The target is a bacterial protein containing a DUF2325 domain, and the sequence used here may be just one domain of the full protein.

Target sequence: MNIALLGGVKSLERKYKDIMKKHSCKVKLFNKYVPDMEKRMRSVDAVVLFSDTSSHKMVNTSQMMCKRKKIKMLRIKNGSISCLEESIAQLVEELRVCESCNLSPCQKKNAGCIK

The binder is a nanobody of 118 residues.

Starting sequence: QVQLQESGGGLVQAGGSLRLSCAASGSRFVIFEMGWYRQAPGKEREFVAAIDIDGITKYADSVKGRFTISRDNAKNTVYLQMNSLKPEDTAVYYCAVDTGSPRGFDYWGQGTQVTVSS

In silico complex, binder last:
Amino acid sequence: MNIALLGGVKSLERKYKDIMKKHSCKVKLFNKYVPDMEKRMRSVDAVVLFSDTSSHKMVNTSQMMCKRKKIKMLRIKNGSISCLEESIAQLVEELRVCESCNLSPCQKKNAGCIK
Amino acid sequence: QVQLQESGGGLVQAGGSLRLSCAASGSRFVIFEMGWYRQAPGKEREFVAAIDIDGITKYADSVKGRFTISRDNAKNTVYLQMNSLKPEDTAVYYCAVDTGSPRGFDYWGQGTQVTVSS
Repeated sequence: MNIALLGGVKSLERKYKDIMKKHSCKVKLFNKYVPDMEKRMRSVDAVVLFSDTSSHKMVNTSQMMCKRKKIKMLRIKNGSISCLEESIAQLVEELRVCESCNLSPCQKKNAGCIK
Repeated sequence: QVQLQESGGGLVQAGGSLRLSCAASGSRFVIFEMGWYRQAPGKEREFVAAIDIDGITKYADSVKGRFTISRDNAKNTVYLQMNSLKPEDTAVYYCAVDTGSPRGFDYWGQGTQVTVSS
């Protein structure tokens, strides 16, 4: 699973990577907005946004992209390690449930798979 | 894990009004769109109204001008103001939200009964 982390605290990036590796996730880190951000995020399955440490431009651009591309976006207020770990654990569990549903194909929008 | 709690249904006379509410809780996901569907006995579920995170609304032709959808992003709550109710509006009304699913709405409420008597 490929996850983009947007914003966050730069000094905690190693801890972010360790948490993501613990949950078998590949991670791309973006501490600030870059002009070709959408292109760099073509292969991501979900986005985590640290809203209190992200610029308005990063927040608005990422929300618009995720809305258009139908990508799940998790919002975390600050760069908290514990909040990141809880949020990613929930995301991984939801995706695992979808894969085990056996509806063909397993799709993120499937009311029959979501209880 | 998004949980949807609907409220505001009930029995009302034709020409009356009801206001439905649906609160989404337990979600760490951004909710890009919230909406309402309805299903009368023996009929397929049909679209009623939706509102996205930017406030853009959509309505079924059968309710346009009579129903108004709104949302409170801070509370993750969607509202449906239903005015000039008709007996044909009688149905179970379902709240739904889209958290970034390719097929749109991915979480649904249990439904609330609206009954319009003549």

The site centres on a target strand that includes M73, L74 and R75. On one side lie the lysines K67, K70 and K72, and on the other a helix bearing E86, S87, Q90, L91 and E94. The nanobody's CDR1 loop lies along the strand, while aspartates from CDR2 and CDR3 pair with the lysines. Numbering runs sequentially along each chain and follows no antibody scheme.

All structures and outcomes here are computed predictions, not measurements. Each mutant is made from the current lead, the best design so far, and compared with it.

## Mutant 1: G104→W

G104, in the binder's CDR3, has no lasting contact with the target. What happens when G104→W puts a large ring there?

Prediction: The mutant ranks worse, so the starting design stays. The tryptophan finds no stable partner either, and the binder shifts on the target. The loop may need glycine's small size or flexibility here.

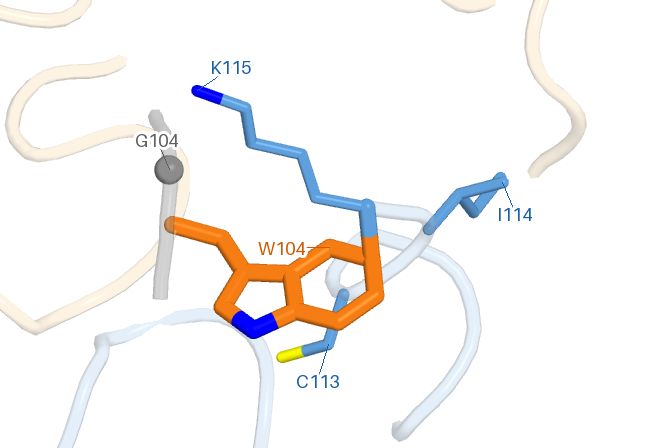
G104→W near target C113, I114 and K115, with the old binder laid onto the new pose, the old side chain in gray, the new in orange and target residues in blue. Throughout, dashed lines are the polar contacts of just the one model drawn; the text counts only contacts that most of the models share.

## Mutant 2: G100→Q

Also in CDR3, G100 only grazes target K70, I71 and K72. How does G100→Q fare?

Prediction: The ranking is about unchanged, and the mutation is not kept. Glutamine hydrogen bonds to the backbone of target C66 and K67 and rests against K70 and I71. These contacts do not explain the lack of gain, though ordering a long side chain may carry a cost.

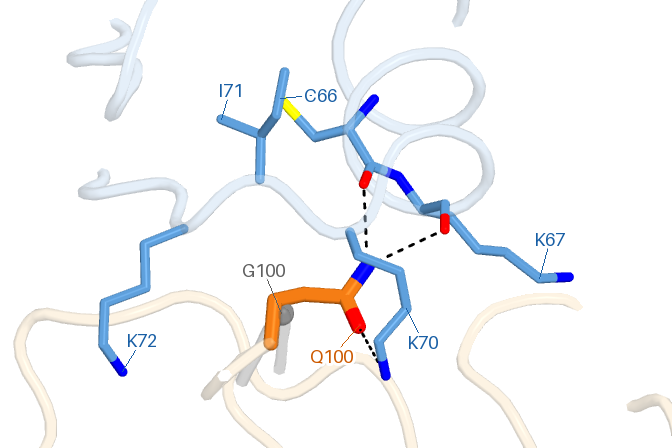
G100→Q beside target C66, K67, K70, I71 and K72.

## Mutant 3: G100→D

G100→D places a negative charge where glycine brushes target K70, I71 and K72. Does an acid suit this spot?

Prediction: This one ranks far worse and is dropped. The binder cannot be placed reliably, so there are no contacts to interpret. Nearby lysines are apparently no guarantee that an acid will fit.

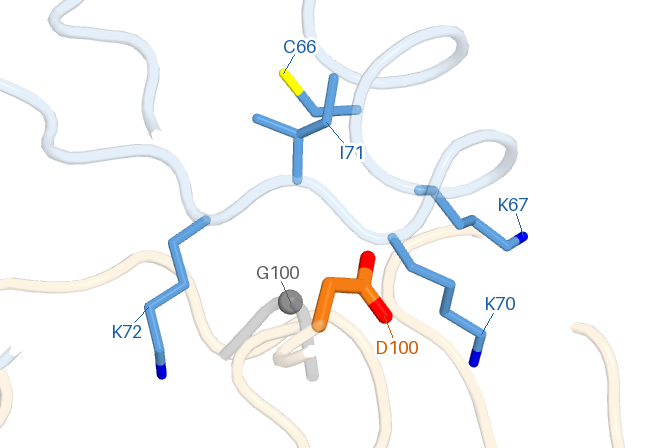
G100→D with target C66, K67 and K70 through K72.

## Mutant 4: R28→F

In CDR1, R28 forms a salt bridge with target E86 and hydrogen bonds to S87 and Q90. What comes of trading its charge for a ring with R28→F?

Prediction: It ranks better and becomes the current lead. F28 lies against target L74, E86 and S87, and its backbone hydrogen bonds to Q90 and to the backbone of R75. Binder S27 also gains a hydrogen bond to target Q90. The ring probably suits the partly nonpolar surface between strand and helix, letting CDR1 pair more fully with the strand.

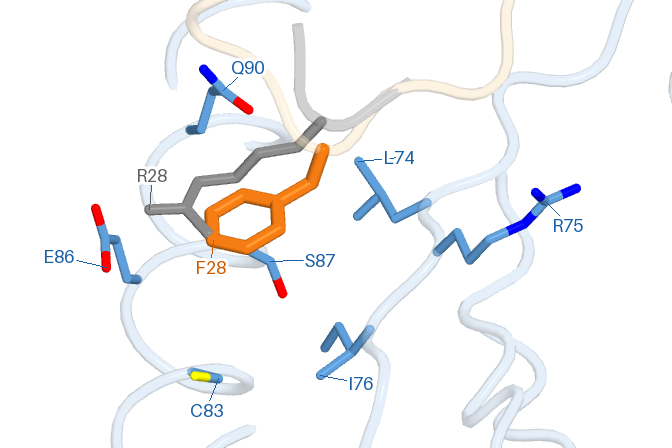
R28→F among target L74, R75, E86, S87 and Q90.

## Mutant 5: D54→S and Y107→F

D54 in CDR2 makes a salt bridge with target K67, and Y107 in CDR3 hydrogen bonds to target E94. What do D54→S and Y107→F do together?

Prediction: The pair ranks about level with the current lead and is set aside. S54 only skims target M64, and F107 does the same at target E94. Neither lost interaction seems essential in this design, perhaps in part because binder D52 can also pair with the lysine.

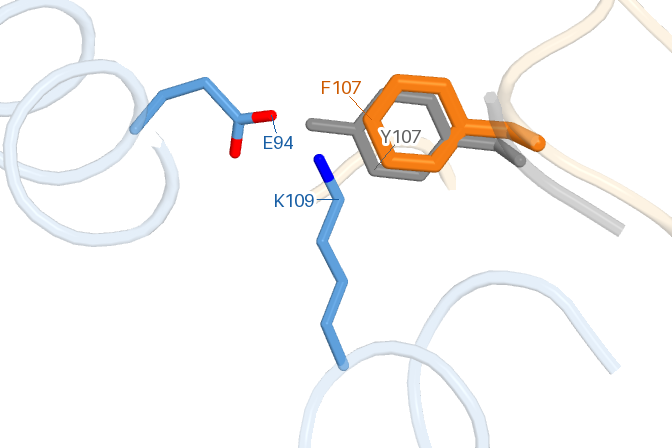
Y107→F near target E94 and K109.

## Mutant 6: G100→E and D106→W

Binder G100 lightly touches target K70 through K72, while D106 in CDR3 forms a salt bridge with target K72 close to the like charge of E94. How does the design respond to G100→E with D106→W?

Prediction: It ranks far worse, and neither mutation is kept. No dependable binding arrangement emerges. The result echoes G100→D and suggests trouble with acids at that position, but the tryptophan's share cannot be separated.

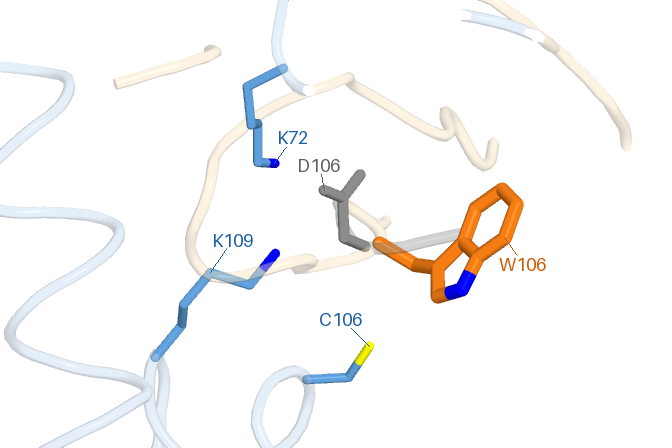
D106→W, with the mutant laid onto the earlier design's pose, near target K72, C106 and K109.

## Mutant 7: T99→Q

T99 in CDR3 hydrogen bonds to target K72. What does the longer polar side chain of T99→Q bring?

Prediction: A worse ranking, so threonine stays. Glutamine hardly reaches target K72, and the binder moves. Binder F28 picks up target Q90 and L91 but loses E86 and its backbone bond to R75, while binder S27 loses its bond to Q90. A short side chain here may help keep the whole interface aligned.

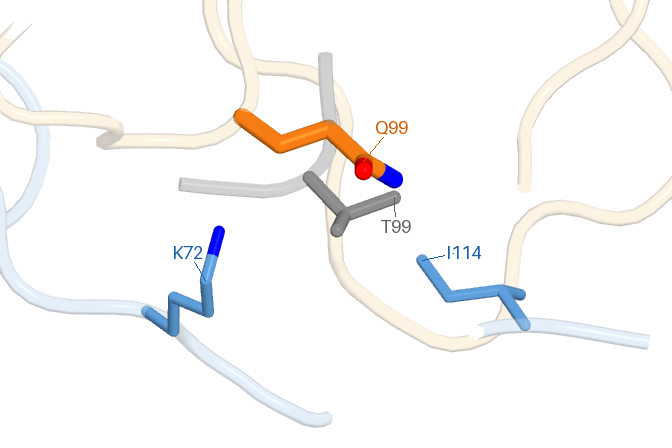
T99→Q with target K72 and I114.

## Mutant 8: Y107→G

Y107→G removes the whole binder side chain that hydrogen bonds to target E94. Does that matter?

Prediction: The ranking scarcely moves, and the current lead keeps its tyrosine. Glycine makes no persistent contact. As in mutant 5, the bond to target E94 appears to contribute little in this setting.

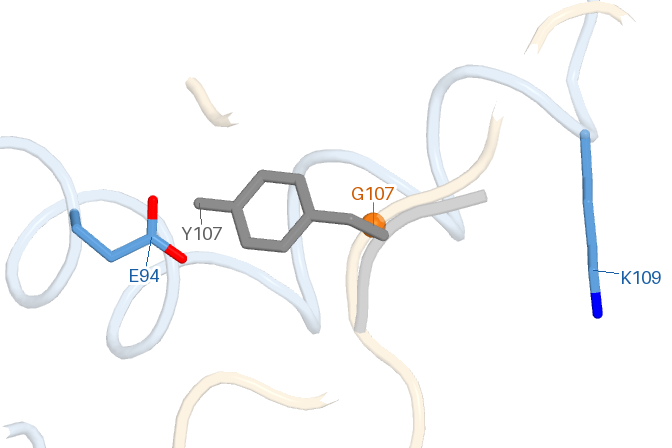
Y107→G near target E94 and K109.

## Mutant 9: G100→N and F105→M

In CDR3, G100 skims target K70 through K72, and F105 has no regular target partner. What follows from combining G100→N and F105→M?

Prediction: The double mutant ranks better, and both mutations pass into the current lead. N100 hydrogen bonds to the backbone of target C66 and I71 and sits against K70 and I71, while M105 has no lasting contact. The binder shifts, its S101 bonding to target K72 and its R103 meeting target Q107.

Asparagine's amide can donate hydrogen bonds to backbone carbonyls, which the acids cannot, and its shorter reach may fit better than glutamine's. Still, this mutant alone cannot assign credit to either mutation.

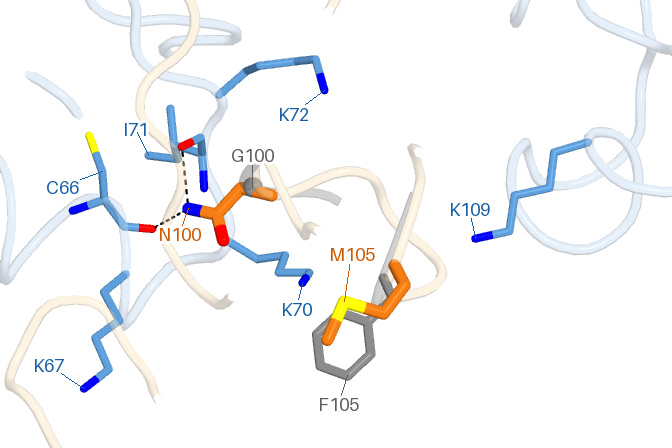
G100→N and F105→M with target C66, K67, K70, I71, K72 and K109.

## Mutant 10: D106→Y

Binder D106 still pairs with target K72 while sitting near the negative E94. How does the uncharged ring of D106→Y compare?

Prediction: Tyrosine ranks better, giving a new current lead. It leans on target K109, and the binder settles differently: its S101 gains a hydrogen bond to target E94, and its F28 adds target C83 and Q90 while leaving L74. Binder R103 lets go of target Q107. Relief of charge repulsion, together with the new packing, plausibly outweighs the lost salt bridge.

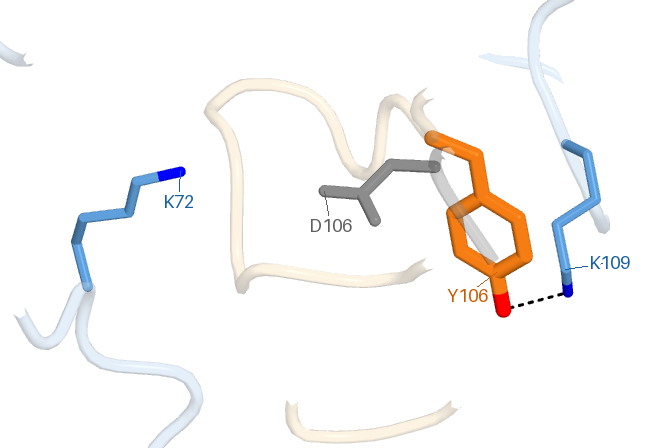
D106→Y beside target K72 and K109.

## Mutant 11: P102→H

P102 in CDR3 nestles against target L95 and C98. What is the effect of P102→H?

Prediction: The design ranks worse, and proline is retained. Histidine keeps only target C98, and neighbouring binder R103 loses its hydrogen bonds to the backbone of target C98 and C101. Proline likely supplies both a compact nonpolar surface and a rigid turn that aims the arginine.

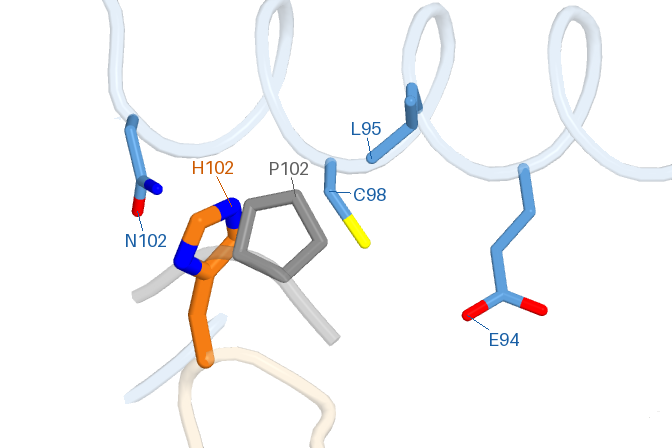
P102→H near target E94, L95, C98 and N102.

## Mutant 12: F28→R and N100→G

Binder F28 pairs with the backbone of target R75 and contacts C83, E86, S87 and Q90. Binder N100 bonds to the backbone of target C66 and I71. What if F28→R and N100→G restore the starting residues?

Prediction: The reversal ranks far worse and is discarded. Arginine regains its salt bridge with target E86 but lacks the backbone pairing, and glycine makes only glancing contact. The binder shifts, its G26 and T99 losing backbone hydrogen bonds to target Q90 and K72, respectively. Either mutation, or both, could be responsible.

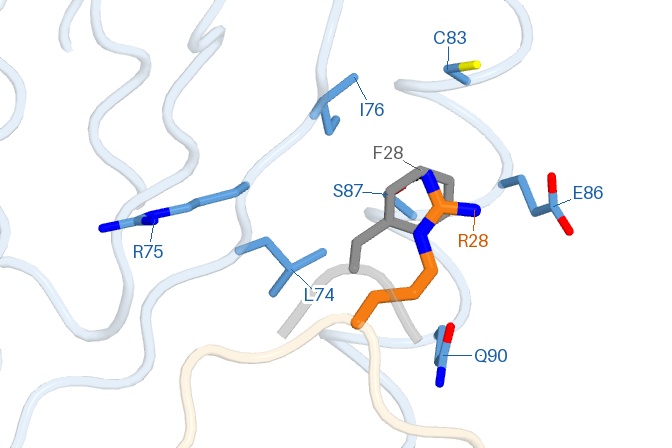
F28→R among target L74, R75, C83, E86, S87 and Q90.

## Mutant 13: N100→G

N100→G alone removes the binder amide that bonds to target C66 and I71 and rests against K70. How does it fare with binder F28 left in place?

Prediction: It too ranks far worse, so N100 stays. Glycine just brushes the target. Despite a few new contacts elsewhere, binder T99 loses its backbone bond to target K72, and binder S101 its bonds to target K72 and E94. This isolates the asparagine's importance in the current lead, where it probably anchors the adjoining stretch of CDR3.

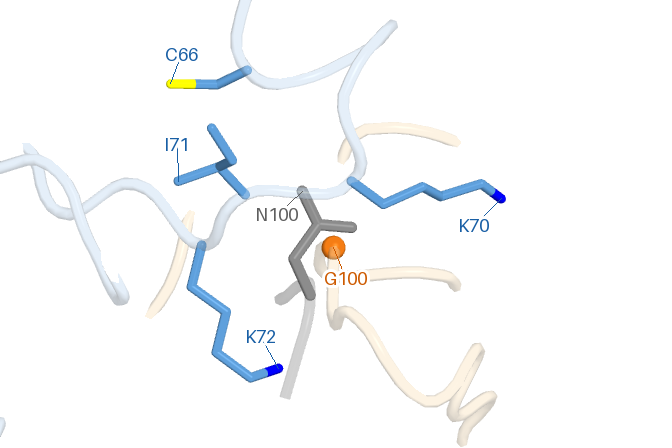
N100→G beside target C66, K70, I71 and K72.

## Mutant 14: T99→H

Binder T99 now holds target K72 through both backbone and side chain. Where does T99→H leave the design?

Prediction: Histidine ranks far worse and is not adopted. It bonds to and lies against target E94 instead. Binder S101 loses its bond to target K72, and binder R103 its bond to target C98. As with glutamine, a larger residue seems to disturb the arrangement around the lysine.

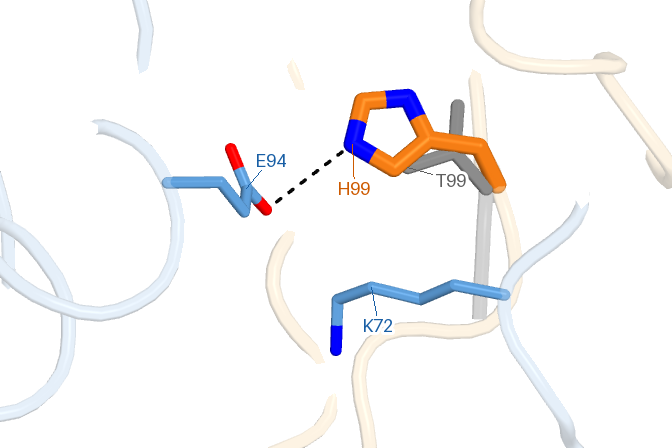
T99→H with target K72 and E94.

## Mutant 15: F29→W

F29 in CDR1 sits among target K72, L74, Q90, L91 and E94. What does the larger ring of F29→W do in this pocket?

Prediction: The mutant ranks far worse, leaving the current lead unchanged. Its position on the target is too uncertain to read contacts from. Tryptophan may simply be the wrong size or shape for the space.

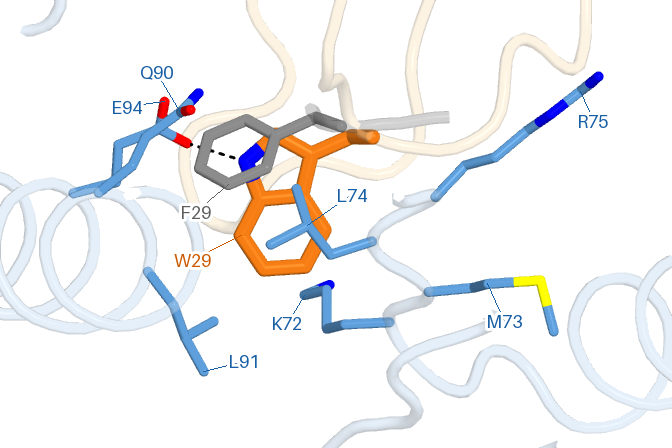
F29→W among target K72, L74, Q90, L91 and E94.

## Mutant 16: Y107→G

In the current lead, binder Y107 hydrogen bonds to target E94 and also presses against E94 and I114. What does Y107→G do in this setting?

Prediction: This time it ranks worse, and tyrosine remains. Glycine has no stable contact, binder S101 loses its bond to target K72, and binder P102 slips off target L95. The same mutation is neutral in mutant 8, so the ring seems to have gained a supporting role as CDR3 changed around it.

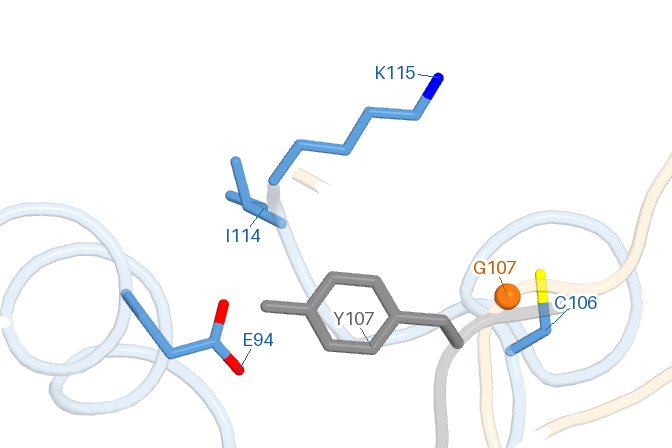
Y107→G near target E94, C106, I114 and K115.

## Mutant 17: F29→L

F29→L puts a smaller, branched side chain where the binder's ring touches target K72, L74, Q90, L91 and E94. How does leucine compare?

Prediction: Leucine ranks far worse and is passed over. It reaches target L74 and E94 but no longer K72, Q90 or L91. Taken with the tryptophan result, this suggests that the pocket selects for phenylalanine's size and shape as well as its nonpolar character.

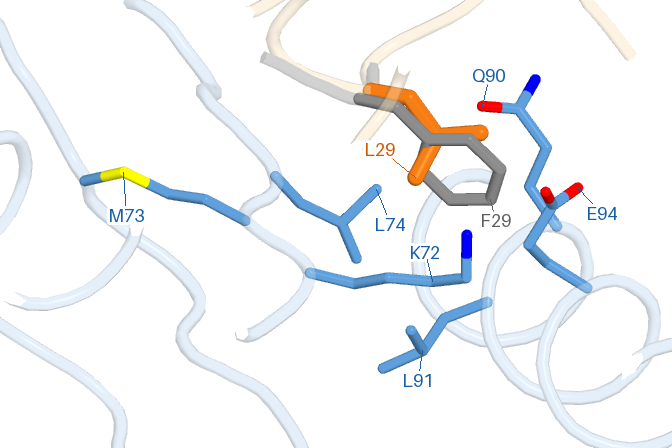
F29→L among target K72, M73, L74, Q90, L91 and E94.

## Mutant 18: S101→P and Y107→T

In CDR3, S101 hydrogen bonds to target K72 and E94, while Y107 engages target E94 and I114. What results from S101→P with Y107→T?

Prediction: Together they rank far worse, and the current lead stands. Proline only grazes target K72, and threonine finds no lasting partner. Binder F28 and R103 also lose contacts. Proline removes a hydroxyl and constrains the backbone, and threonine lacks tyrosine's reach, so both may contribute.

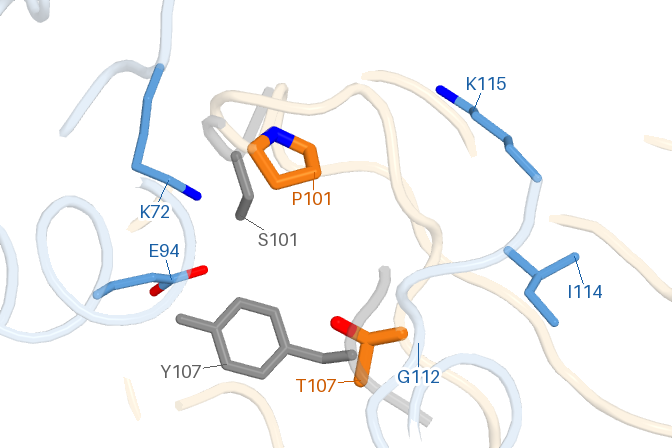
S101→P and Y107→T with target K72, E94, G112, I114 and K115.

## What the target wants

The best design overall is mutant 10, which carries R28→F, G100→N, F105→M and D106→Y. It ranks far better than the start, and its interface is predicted with confidence.

Final sequence: QVQLQESGGGLVQAGGSLRLSCAASGSFFVIFEMGWYRQAPGKEREFVAAIDIDGITKYADSVKGRFTISRDNAKNTVYLQMNSLKPEDTAVYYCAVDTNSPRGMYYWGQGTQVTVSS

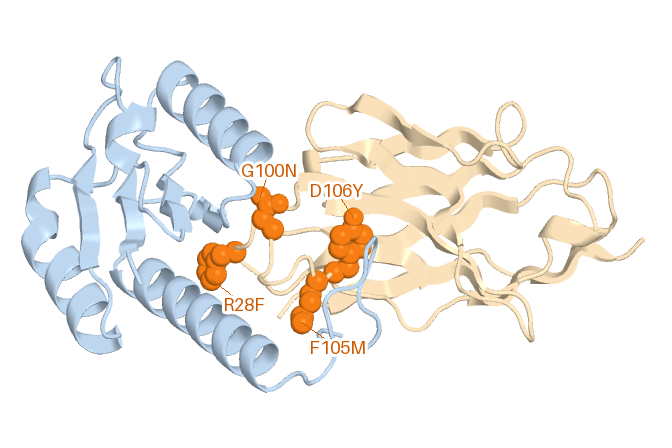
The whole final complex, with the target in pale blue, the binder in pale orange and side chains that differ from the start as orange spheres.

The predictions favor a CDR1 that pairs its backbone with the target strand, through binder positions 28 and 30, and presents phenylalanines at 28 and 29. At 28 the ring outranks a salt-bridging arginine. At 29, both tryptophan and leucine fall far short.

In CDR3, they favor short polar side chains: N100 for the backbone of target C66 and I71, T99 for target K72, and probably S101 between target K72 and E94. Binder P102, Y106 and Y107 add packing against target L95, K109 and I114, respectively. Binder M105 ends up against target C98, C101, C113 and I114, though its own contribution is never isolated.

The predictions argue against acids or glycine at binder position 100, against the bulkier residues tried at 99, 102 and 104, and against leaving an aspartate at 106 near target E94. Although the site is rich in lysines, its modelled preference is for close fit and well-placed hydrogen bonds over added negative charge.